# A minibinder against a bacterial RES domain-containing protein

A glutamate set among glycines is the most distinctive residue of this site. It lies in a short helix of the target, a bacterial RES domain-containing protein, and its small neighbours leave stretches of backbone open to a partner. The binder is a 66-residue miniprotein.

Target sequence: MKLYRLTKTRYLSSAWSGYGAREGGGRWNNVGVSMVYASETASLTMLEILVHLQSAATLDAYTLLCVEVPDGLIQWIDVTQLPENWRAAEAPAALREIGDAWISSGESVALRIPSALSPVEHNFLLNPDHPAFTELASRASHIPFMFDSRFGTAHS

Starting binder: DEIKRLVAKRFADLLEEASPKFNDEDRKLLEKEKIALKKGGTKENRERIIKLFRRLKKKYKLRFIV

Backbone model:
């Protein structure tokens, strides 16, 4: 299965490290837990960035990363165990507990999670500490990307 | 190491992009740390940026792709 991650090209060498999530925390990980966030589609990765983007950042060079993860290394979250407020702007602690436990388990390279932005597409958590991860990430394709300039012109 | 430097620079960029939402005290603090980072940055400067990122992300309810 092809999974997508979008990064500014100047930060490309850290894109698979999980160190950003480890230091900053995320919706599905506590501080101290290394994790890489990805999406089912390239368009969903772009949307995830755009919802927080200022107009000046749309002029940066991005790299669209595509990693192929074997289906046998992908697990699906049990959506019936999600708290009702899982979509909230401030993620409930239960999401971080689920992500942390999955990383600790080492059971798969990827965990499929729901997207707050798309009702029919998914985001994915990637475990940078899984034994298969480094080789899979090393084979990822890189596609130069820039946002359409119209995203940067709305209010000037 | 190099990864830690890149992540600190990335966090400073993300905070700058969100800075229109910040009060004057927080903008001033971010600017101080960004200036230090441009001058080569120390380990202590990078650690302060990471702590600032965590605090301001919570304070202003920011969502970043990490």
């Amino acid at each position: 299965m092809k999974l997508y991650r979008l990064t500014k090209t100047r930060y490309l060498s850290s894109a698979w490290s999980g160190y950003g999530a480890r230091e900053g925390g995320g919706r599905w990980n506590n501080v101290g837990v290394s994790m890489v966030y990805a999406s089912e589609t390239a368009s969903l990765t772009m949307l995830e960035i755009l919802v927080h983007l200022q107009s000046a950042a749309t002029l940066d060079a991005y790299t669209l990363l595509c990693v192929e993860v074997p289906d046998g290394l992908i697990q699906w979250i049990d959506v019936t165990q999600l708290p009702e407020n899982w979509r909230a702007a401030e993620a409930p602690a239960a999401l971080r507990e689920i992500g942390d436990a999955w990383i600790s388990s080492g059971e798969s390279v990827a965990l499929r999670i729901p997207s707050a932005l798309s009702p029919v597409e998914h985001n994915f958590l990637l475990n940078p500490d899984h034994p298969a991860f480094t080789e899979l990430a090393s084979r990822a394709s890189h596609i130069p990307f820039m946002f359409d300039s119209r995203f940067g012109t709305a209010h000037s | 190491d190099e990864i830690k430097r890149l992540v600190a620079k990335r966090f400073a960029d993300l905070l700058e992009e969100a800075s229109p939402k910040f009060n004057d005290e927080d903008r001033k603090l971010l600017e101080k740390e960004k200036i230090a980072l441009k001058k080569g940055g120390t380990k202590e400067n990078r650690e302060r940026i990471i702590k600032l990122f965590r605090r301001l992300k919570k304070k202003y309810k920011l969502r970043f792709i990490v």

All structures and binding effects described here are computed, and none is measured.

In the starting model, the binder's first helix runs across target Y11, Y19 and the glycine-rich stretch around the glutamate, E23. Its third helix meets target E23, G24 and G25, and its C-terminal loop lies near target E48 and H52. Each round mutates the running best, which is initially the starting binder.

## The loop's edge and the contacts around target Y11

Round 1 changes K to R at position 61. Against the running best, this mutation is predicted to leave binding about the same. The lysine, in the binder's C-terminal loop, only grazes target E90, and the arginine finds no lasting partner. Exchanging one positive side chain for another seems to matter little at this edge of the interface, and the lysine stays.

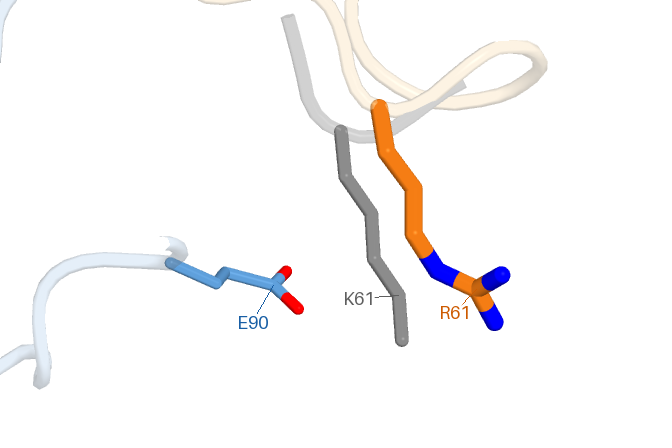
K to R at position 61 near target E90, with the old side chain in gray, the new one in orange and target residues in blue. Throughout, dashed lines are the polar contacts of just the one model drawn; the discussion ignores those that don't recur across predictions.

Round 2 combines R to I at position 10 with D to E at position 13, both in the first helix. Introduced into this binder, the pair is a neutral change for predicted binding. The isoleucine still rests on target Y11 and removes a positive charge from beside target R5. The glutamate keeps the aspartate's salt bridge to target R10 and hydrogen bond to target Y11, and also leans on that ring. However, binder L6 and K9 lose interactions with target Y11, and binder I50 leaves target E23. Gains and losses may cancel, and neither mutation is kept.

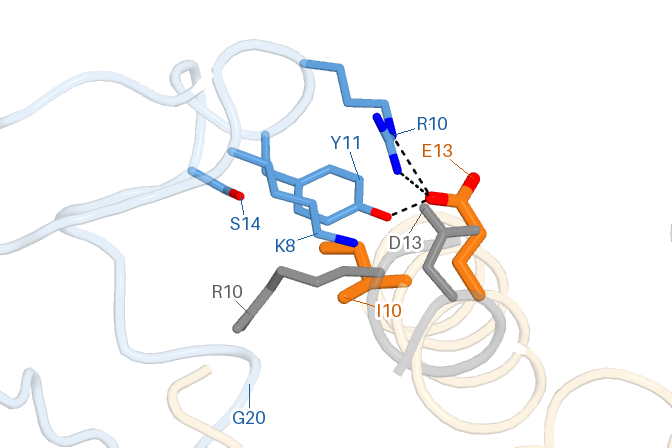
R to I at position 10 and D to E at position 13, with target K8, R10 and Y11.

Round 3 changes L to G at position 6. Introducing it decreases the binder's predicted affinity for the target. The leucine reaches from the first helix to target Y11 and S14, whereas glycine has no side chain to cover either. The backbone hydrogen bond between binder K9 and target Y11 also disappears. Lost surface contact is a likely cause, perhaps compounded by glycine's tendency to loosen a helix. The leucine stays.

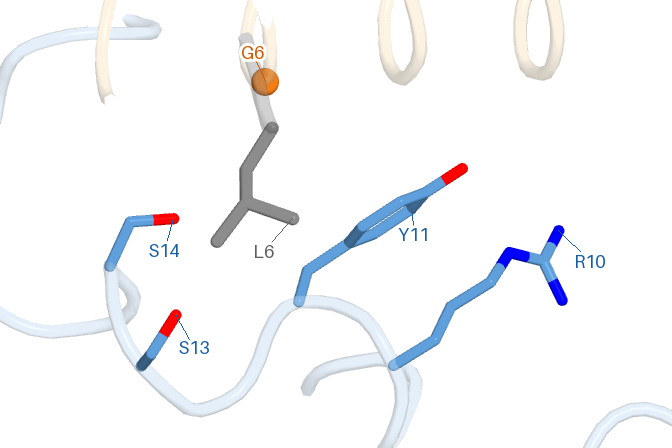
L to G at position 6, with target Y11, S13 and S14.

## The loop beside target H52

Round 4 changes F to V at position 64. When introduced into this binder, the mutation improves predicted binding to the target. The phenylalanine makes no lasting contact, while the smaller valine settles against target H52, which binder R63 releases. The first helix gains too: binder D13 forms a salt bridge with target K8, and binder L14 and E17 form backbone hydrogen bonds with target H52 and Q54, respectively. A compact hydrophobic group may let loop and helix seat together more closely. This design becomes the running best.

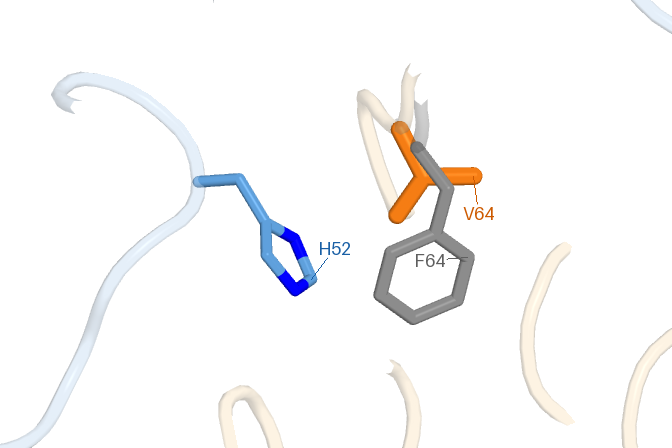
F to V at position 64, beside target H52.

## The two helices, from target Y11 to G25

Round 5 pairs I to T at position 3 with K to Y at position 57. Against the running best, the pair is predicted to leave a poorer binder. Near the start of the first helix, the isoleucine touches target S14, S17 and Y19, of which threonine retains only Y19. In the third helix, the lysine hydrogen-bonds to the backbone of target G24 and G25, and tyrosine makes no stable contact in its place. A flexible amine is well suited to exposed carbonyls, but either mutation could account for the decline. Both are dropped.

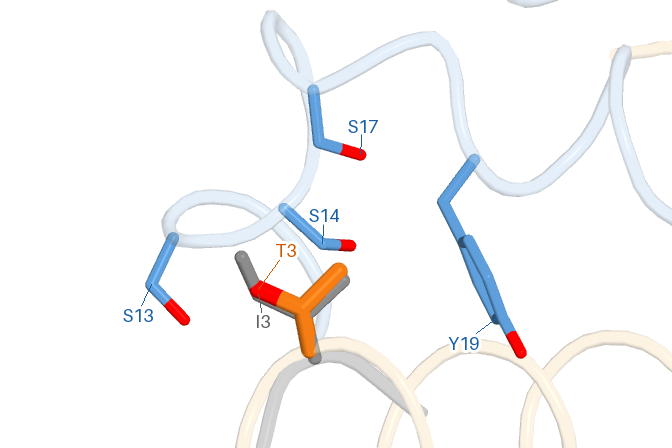
I to T at position 3, with target S14, S17 and Y19.

Round 6 combines I to V at position 3 with R to A at position 54. Together they are a large setback for predicted binding. Valine keeps target S14 and Y19 and loses S17. The arginine, in the third helix, forms a salt bridge with target E23, hydrogen-bonds to that residue's backbone and lies against target V31; alanine does none of this. The lost arginine is the likelier cause, although this round cannot separate the two mutations. Neither is carried forward.

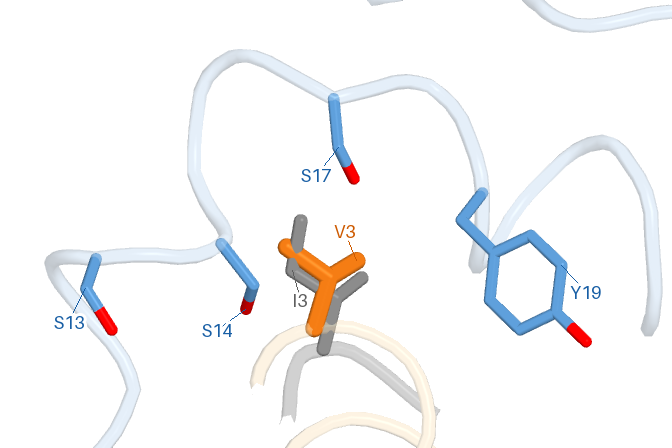
I to V at position 3, with target S14, S17 and Y19.

Round 7 changes R to I at position 10, this time alone. Introducing it lowers the binder's predicted affinity. Both side chains touch target Y11, and isoleucine removes the like-charge pairing with target R5, which might be expected to help. Yet binder I3 loses target S14 and S17, and binder L6 loses target S14, suggesting that the start of the helix shifts. The neutral result in round 2 came with a second mutation and with phenylalanine still at position 64, so the two are not directly comparable. The arginine stays.

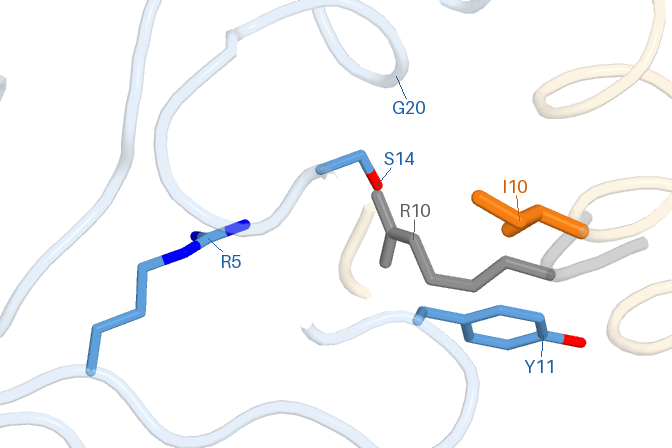
R to I at position 10, with target R5, Y11 and S14.

Round 8 pairs R to D at position 10 with K to L at position 21. When introduced into this binder, the pair impairs predicted binding. The aspartate remains against target Y11 and adds a backbone hydrogen bond to it, but binder D13 loses its salt bridge with target K8 and its nonpolar contact with the Y11 ring. Farther along the helix, leucine gives up the lysine's contact with target Q54. The cost cannot be assigned to one mutation, though removing the positive charge near target R5 again brings no net gain. Both are discarded.

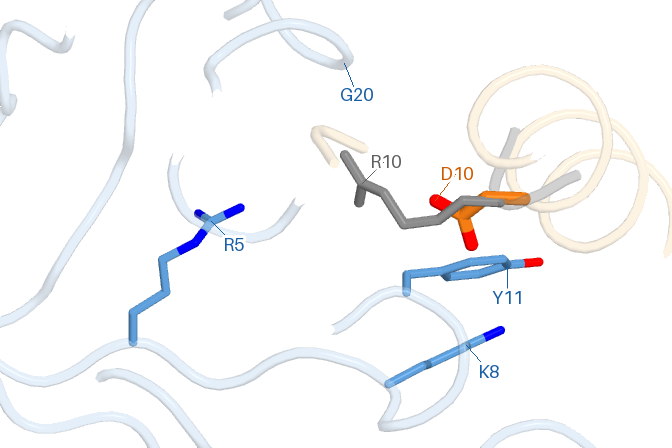
R to D at position 10, with target R5, K8 and Y11.

Round 9 changes L to N at position 6. Against the running best, it is predicted to leave binding essentially unchanged. Asparagine keeps the contact with target Y11 and trades the leucine's contact with target S14 for a hydrogen bond to target S13. Taken with the glycine result, this suggests that the position needs a side chain that reaches the tyrosine, though not necessarily a hydrophobic one. The leucine is retained.

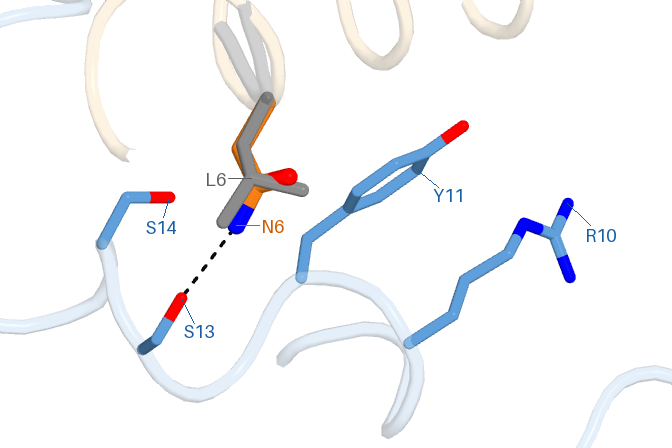
L to N at position 6, with target Y11, S13 and S14.

Round 10 changes K to L at position 9. In this binder, the mutation is a neutral change for predicted binding. Leucine lies against target Y11 as the lysine does and keeps the backbone hydrogen bond to it, so the charge appears dispensable. Binder E17 and P20 pick up contacts with target S55 while E17 leaves target A57, with no evident net benefit. The running best stands.

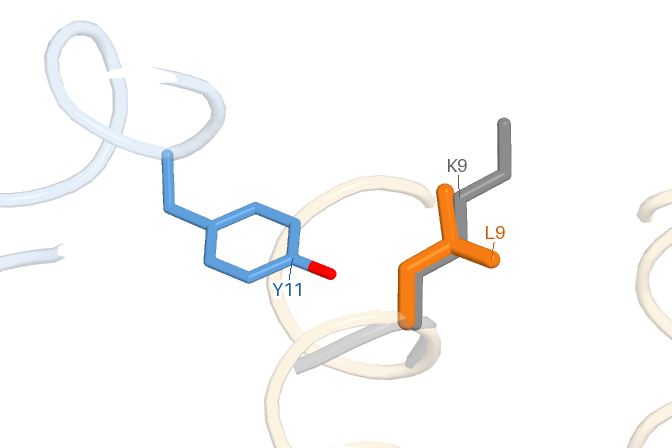
K to L at position 9, beside target Y11.

## The surfaces around target E23 and E48

Round 11 combines K to M at position 4 with I to V at position 65. Introducing the pair increases the binder's predicted affinity for the target. In the first helix, the lysine touches target Y19, whereas methionine lies against target E23. Binder V7 also gains E23 while losing target G20, and binder I3 leaves target S14. In the loop, valine keeps the isoleucine's contact with target E48. Better coverage of the nonpolar part of target E23 is a plausible explanation, but neither mutation is tested alone. Both enter the running best.

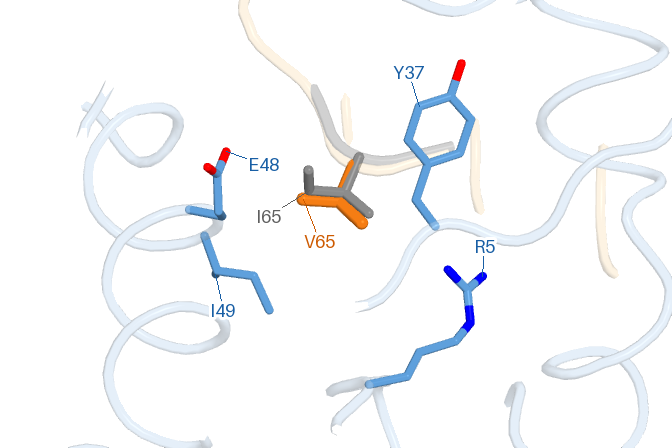
I to V at position 65, with target E48 and I49.

Round 12 changes R to L at position 63. When introduced into this binder, it impairs predicted binding. In the running best, this loop arginine forms a salt bridge with target E48 and touches target V51 and L117, despite lying near the positive target R27. Leucine cannot form the bridge and instead meets target H52 and A89, with a backbone hydrogen bond to H52. Binder L14 and V64 both lose their hold on that histidine. New contacts from binder V65 and V66 apparently do not compensate, and the arginine stays.

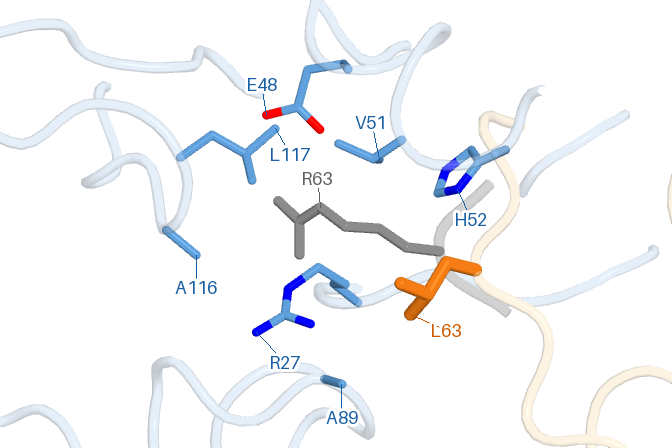
R to L at position 63, with target R27, E48, V51, H52, A89 and L117.

Round 13 changes I to V at position 3 on its own. Against the running best, it is predicted to leave an equivalent binder. The shorter side chain loses target S17 but stays on target Y19. Although the background has changed since round 6, this tolerance supports the inference that the large loss there came mainly from position 54. The isoleucine is kept.

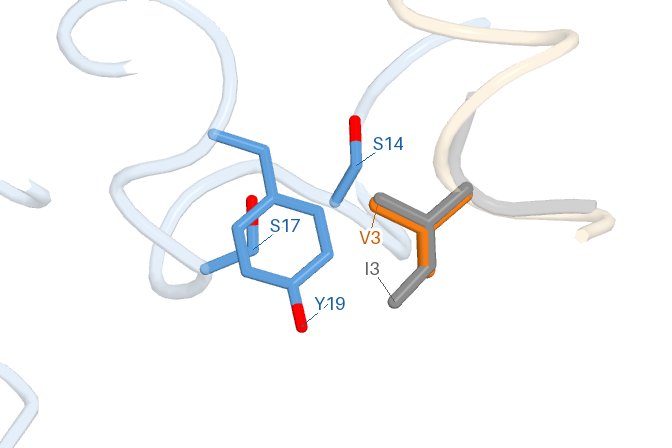
I to V at position 3, with target S17 and Y19.

Round 14 changes F to Y at position 11. Introduced into this binder, it is a large setback for predicted binding. The phenylalanine, in the first helix, lies across target G20, E23 and G24, where the glycines let a flat ring approach the backbone. Tyrosine adds hydrogen bonds to the backbone of G20 and G24 but no longer lies flush on G24. Binder R63 also loses target E48 and V51, and binder L6 loses target S14. The space may be too tight for the hydroxyl, so that accommodating it disturbs the wider interface. The phenylalanine stays.

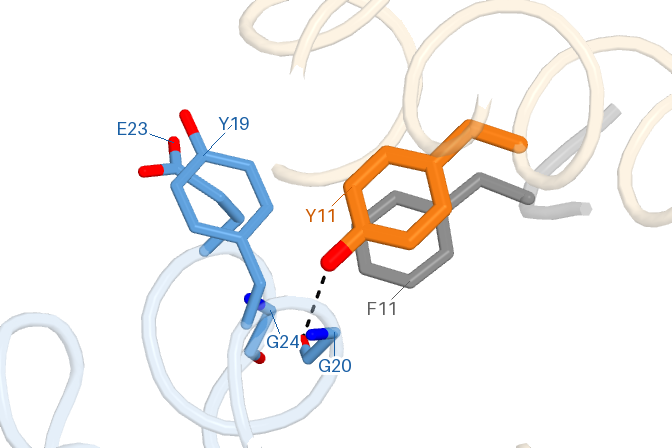
F to Y at position 11, with target G20, E23 and G24.

Round 15 pairs L to S at position 14 with R to Q at position 54. Introducing the two reduces the binder's predicted affinity. With serine in the first helix, the backbone hydrogen bond from position 14 to target H52 is gone, and binder V64 also leaves the histidine. Glutamine preserves the hydrogen bond to the backbone of target E23, but loses the salt bridge and the contacts with target G24 and V31. Either mutation could contribute, and neither is kept.

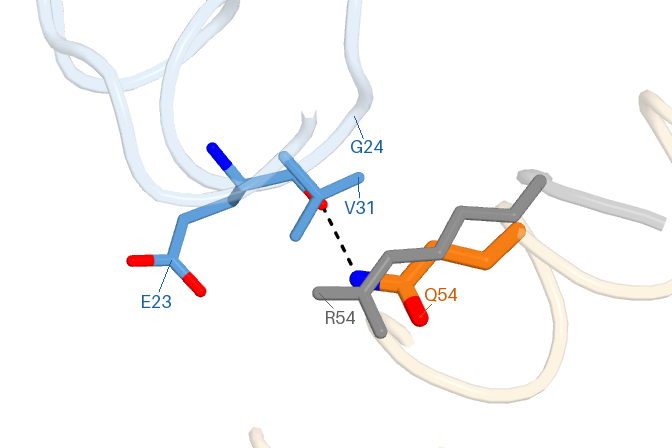
R to Q at position 54, with target E23, G24 and V31.

Round 16 changes R to E at position 54. When introduced into this binder, it severely impairs predicted binding. Glutamate makes none of the arginine's contacts and brings a negative charge toward target E23. Binder R63 again loses target E48 and V51. The variants here fit a common reading: arginine supplies charge, a hydrogen bond and reach, glutamine keeps only the hydrogen bond, and alanine and glutamate keep nothing. Only the glutamate is tested in isolation. The arginine remains.

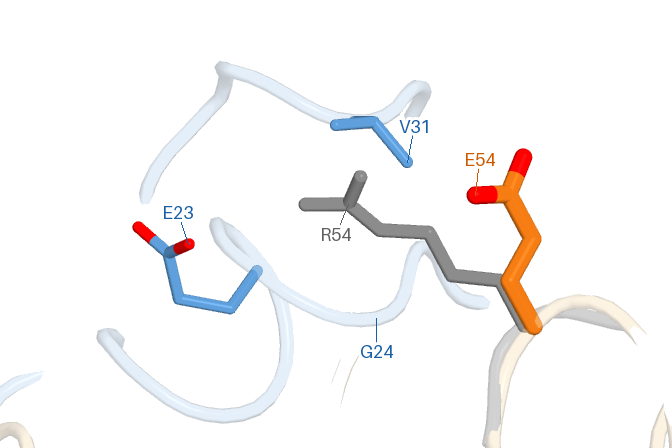
R to E at position 54, with target E23, G24 and V31.

## The target segment from H52 to Q54

Round 17 changes K to H at position 21. Against the running best, it is predicted to leave binding about the same. Histidine keeps the lysine's contact with target Q54 and adds a hydrogen bond to it. At the margin of the interface, such a bond may do little more than replace one with water. The lysine stays.

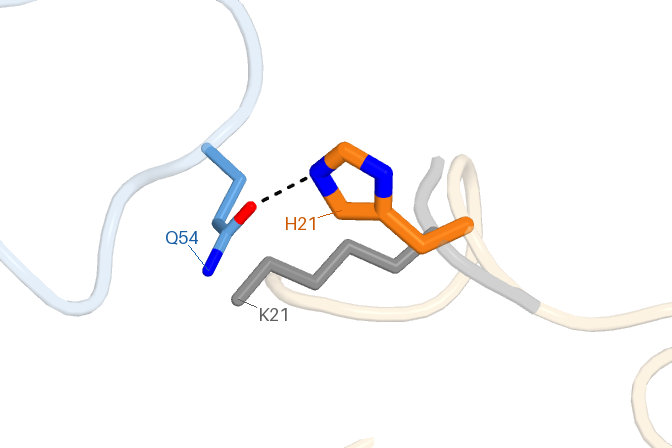
K to H at position 21, beside target Q54.

Round 18 changes V to T at position 64. In this binder, the mutation is a setback for predicted binding. Threonine has nearly the shape of valine, with a hydroxyl in place of a methyl group, yet it only brushes target H52. Binder R63 moves onto the histidine, while binder L14 loses its backbone hydrogen bond there, D13 its salt bridge with target K8, and E17 its contact with target L53. This reverses much of round 4 and suggests that the position needs to be nonpolar as well as small. The valine stays.

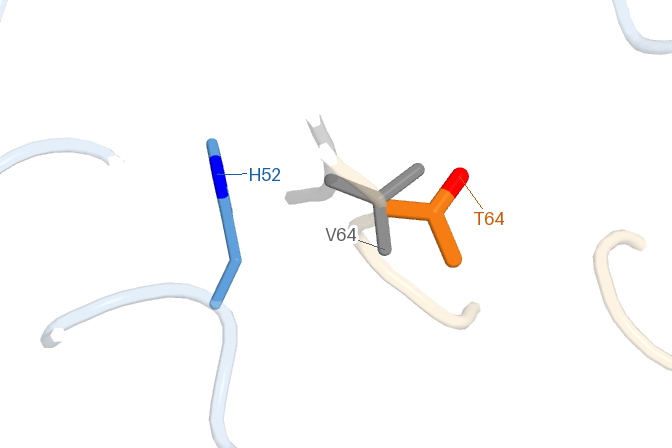
V to T at position 64, beside target H52.

## What this target wants from a binder

The best design overall is the one from round 11, carrying K to M at position 4, F to V at position 64 and I to V at position 65. It is predicted to bind better than the starting design, and its interface is modelled with confidence.

Final binder: DEIMRLVAKRFADLLEEASPKFNDEDRKLLEKEKIALKKGGTKENRERIIKLFRRLKKKYKLRVVV

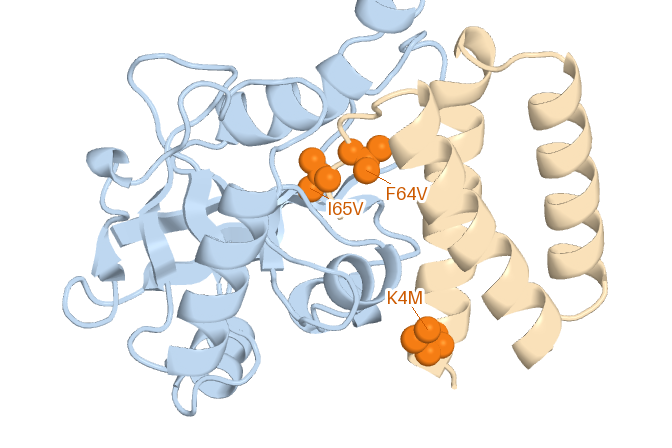
The final complex, with the target in pale blue, the binder in pale orange and the side chains that differ from the start as orange spheres.

Around target E23 and its glycines, the predictions favor arginine at binder position 54 and phenylalanine at position 11. The first pairs with the glutamate, and the second lies flat on the neighbouring backbone. Reversing the charge at 54 or adding a hydroxyl at 11 carries a large predicted cost. Lysine at 57 and leucine at 14 are prudent to keep, though each is replaced only alongside another mutation.

In the binder's loop, the predictions favor arginine at 63 to reach target E48, and a small hydrophobic residue at 64 against target H52, where valine outperforms both phenylalanine and threonine. Methionine at 4 and valine at 65 are supported as a pair.

Around target Y11, the predictions favor a leucine or asparagine over glycine at binder position 6, and arginine over isoleucine at 10. Valine at 3, leucine at 9, histidine at 21 and arginine at 61 are each tolerated without predicted gain. An added hydrogen bond or a removed like-charge pairing is not enough to justify a mutation here, so the neighbouring contacts need checking whenever one is proposed.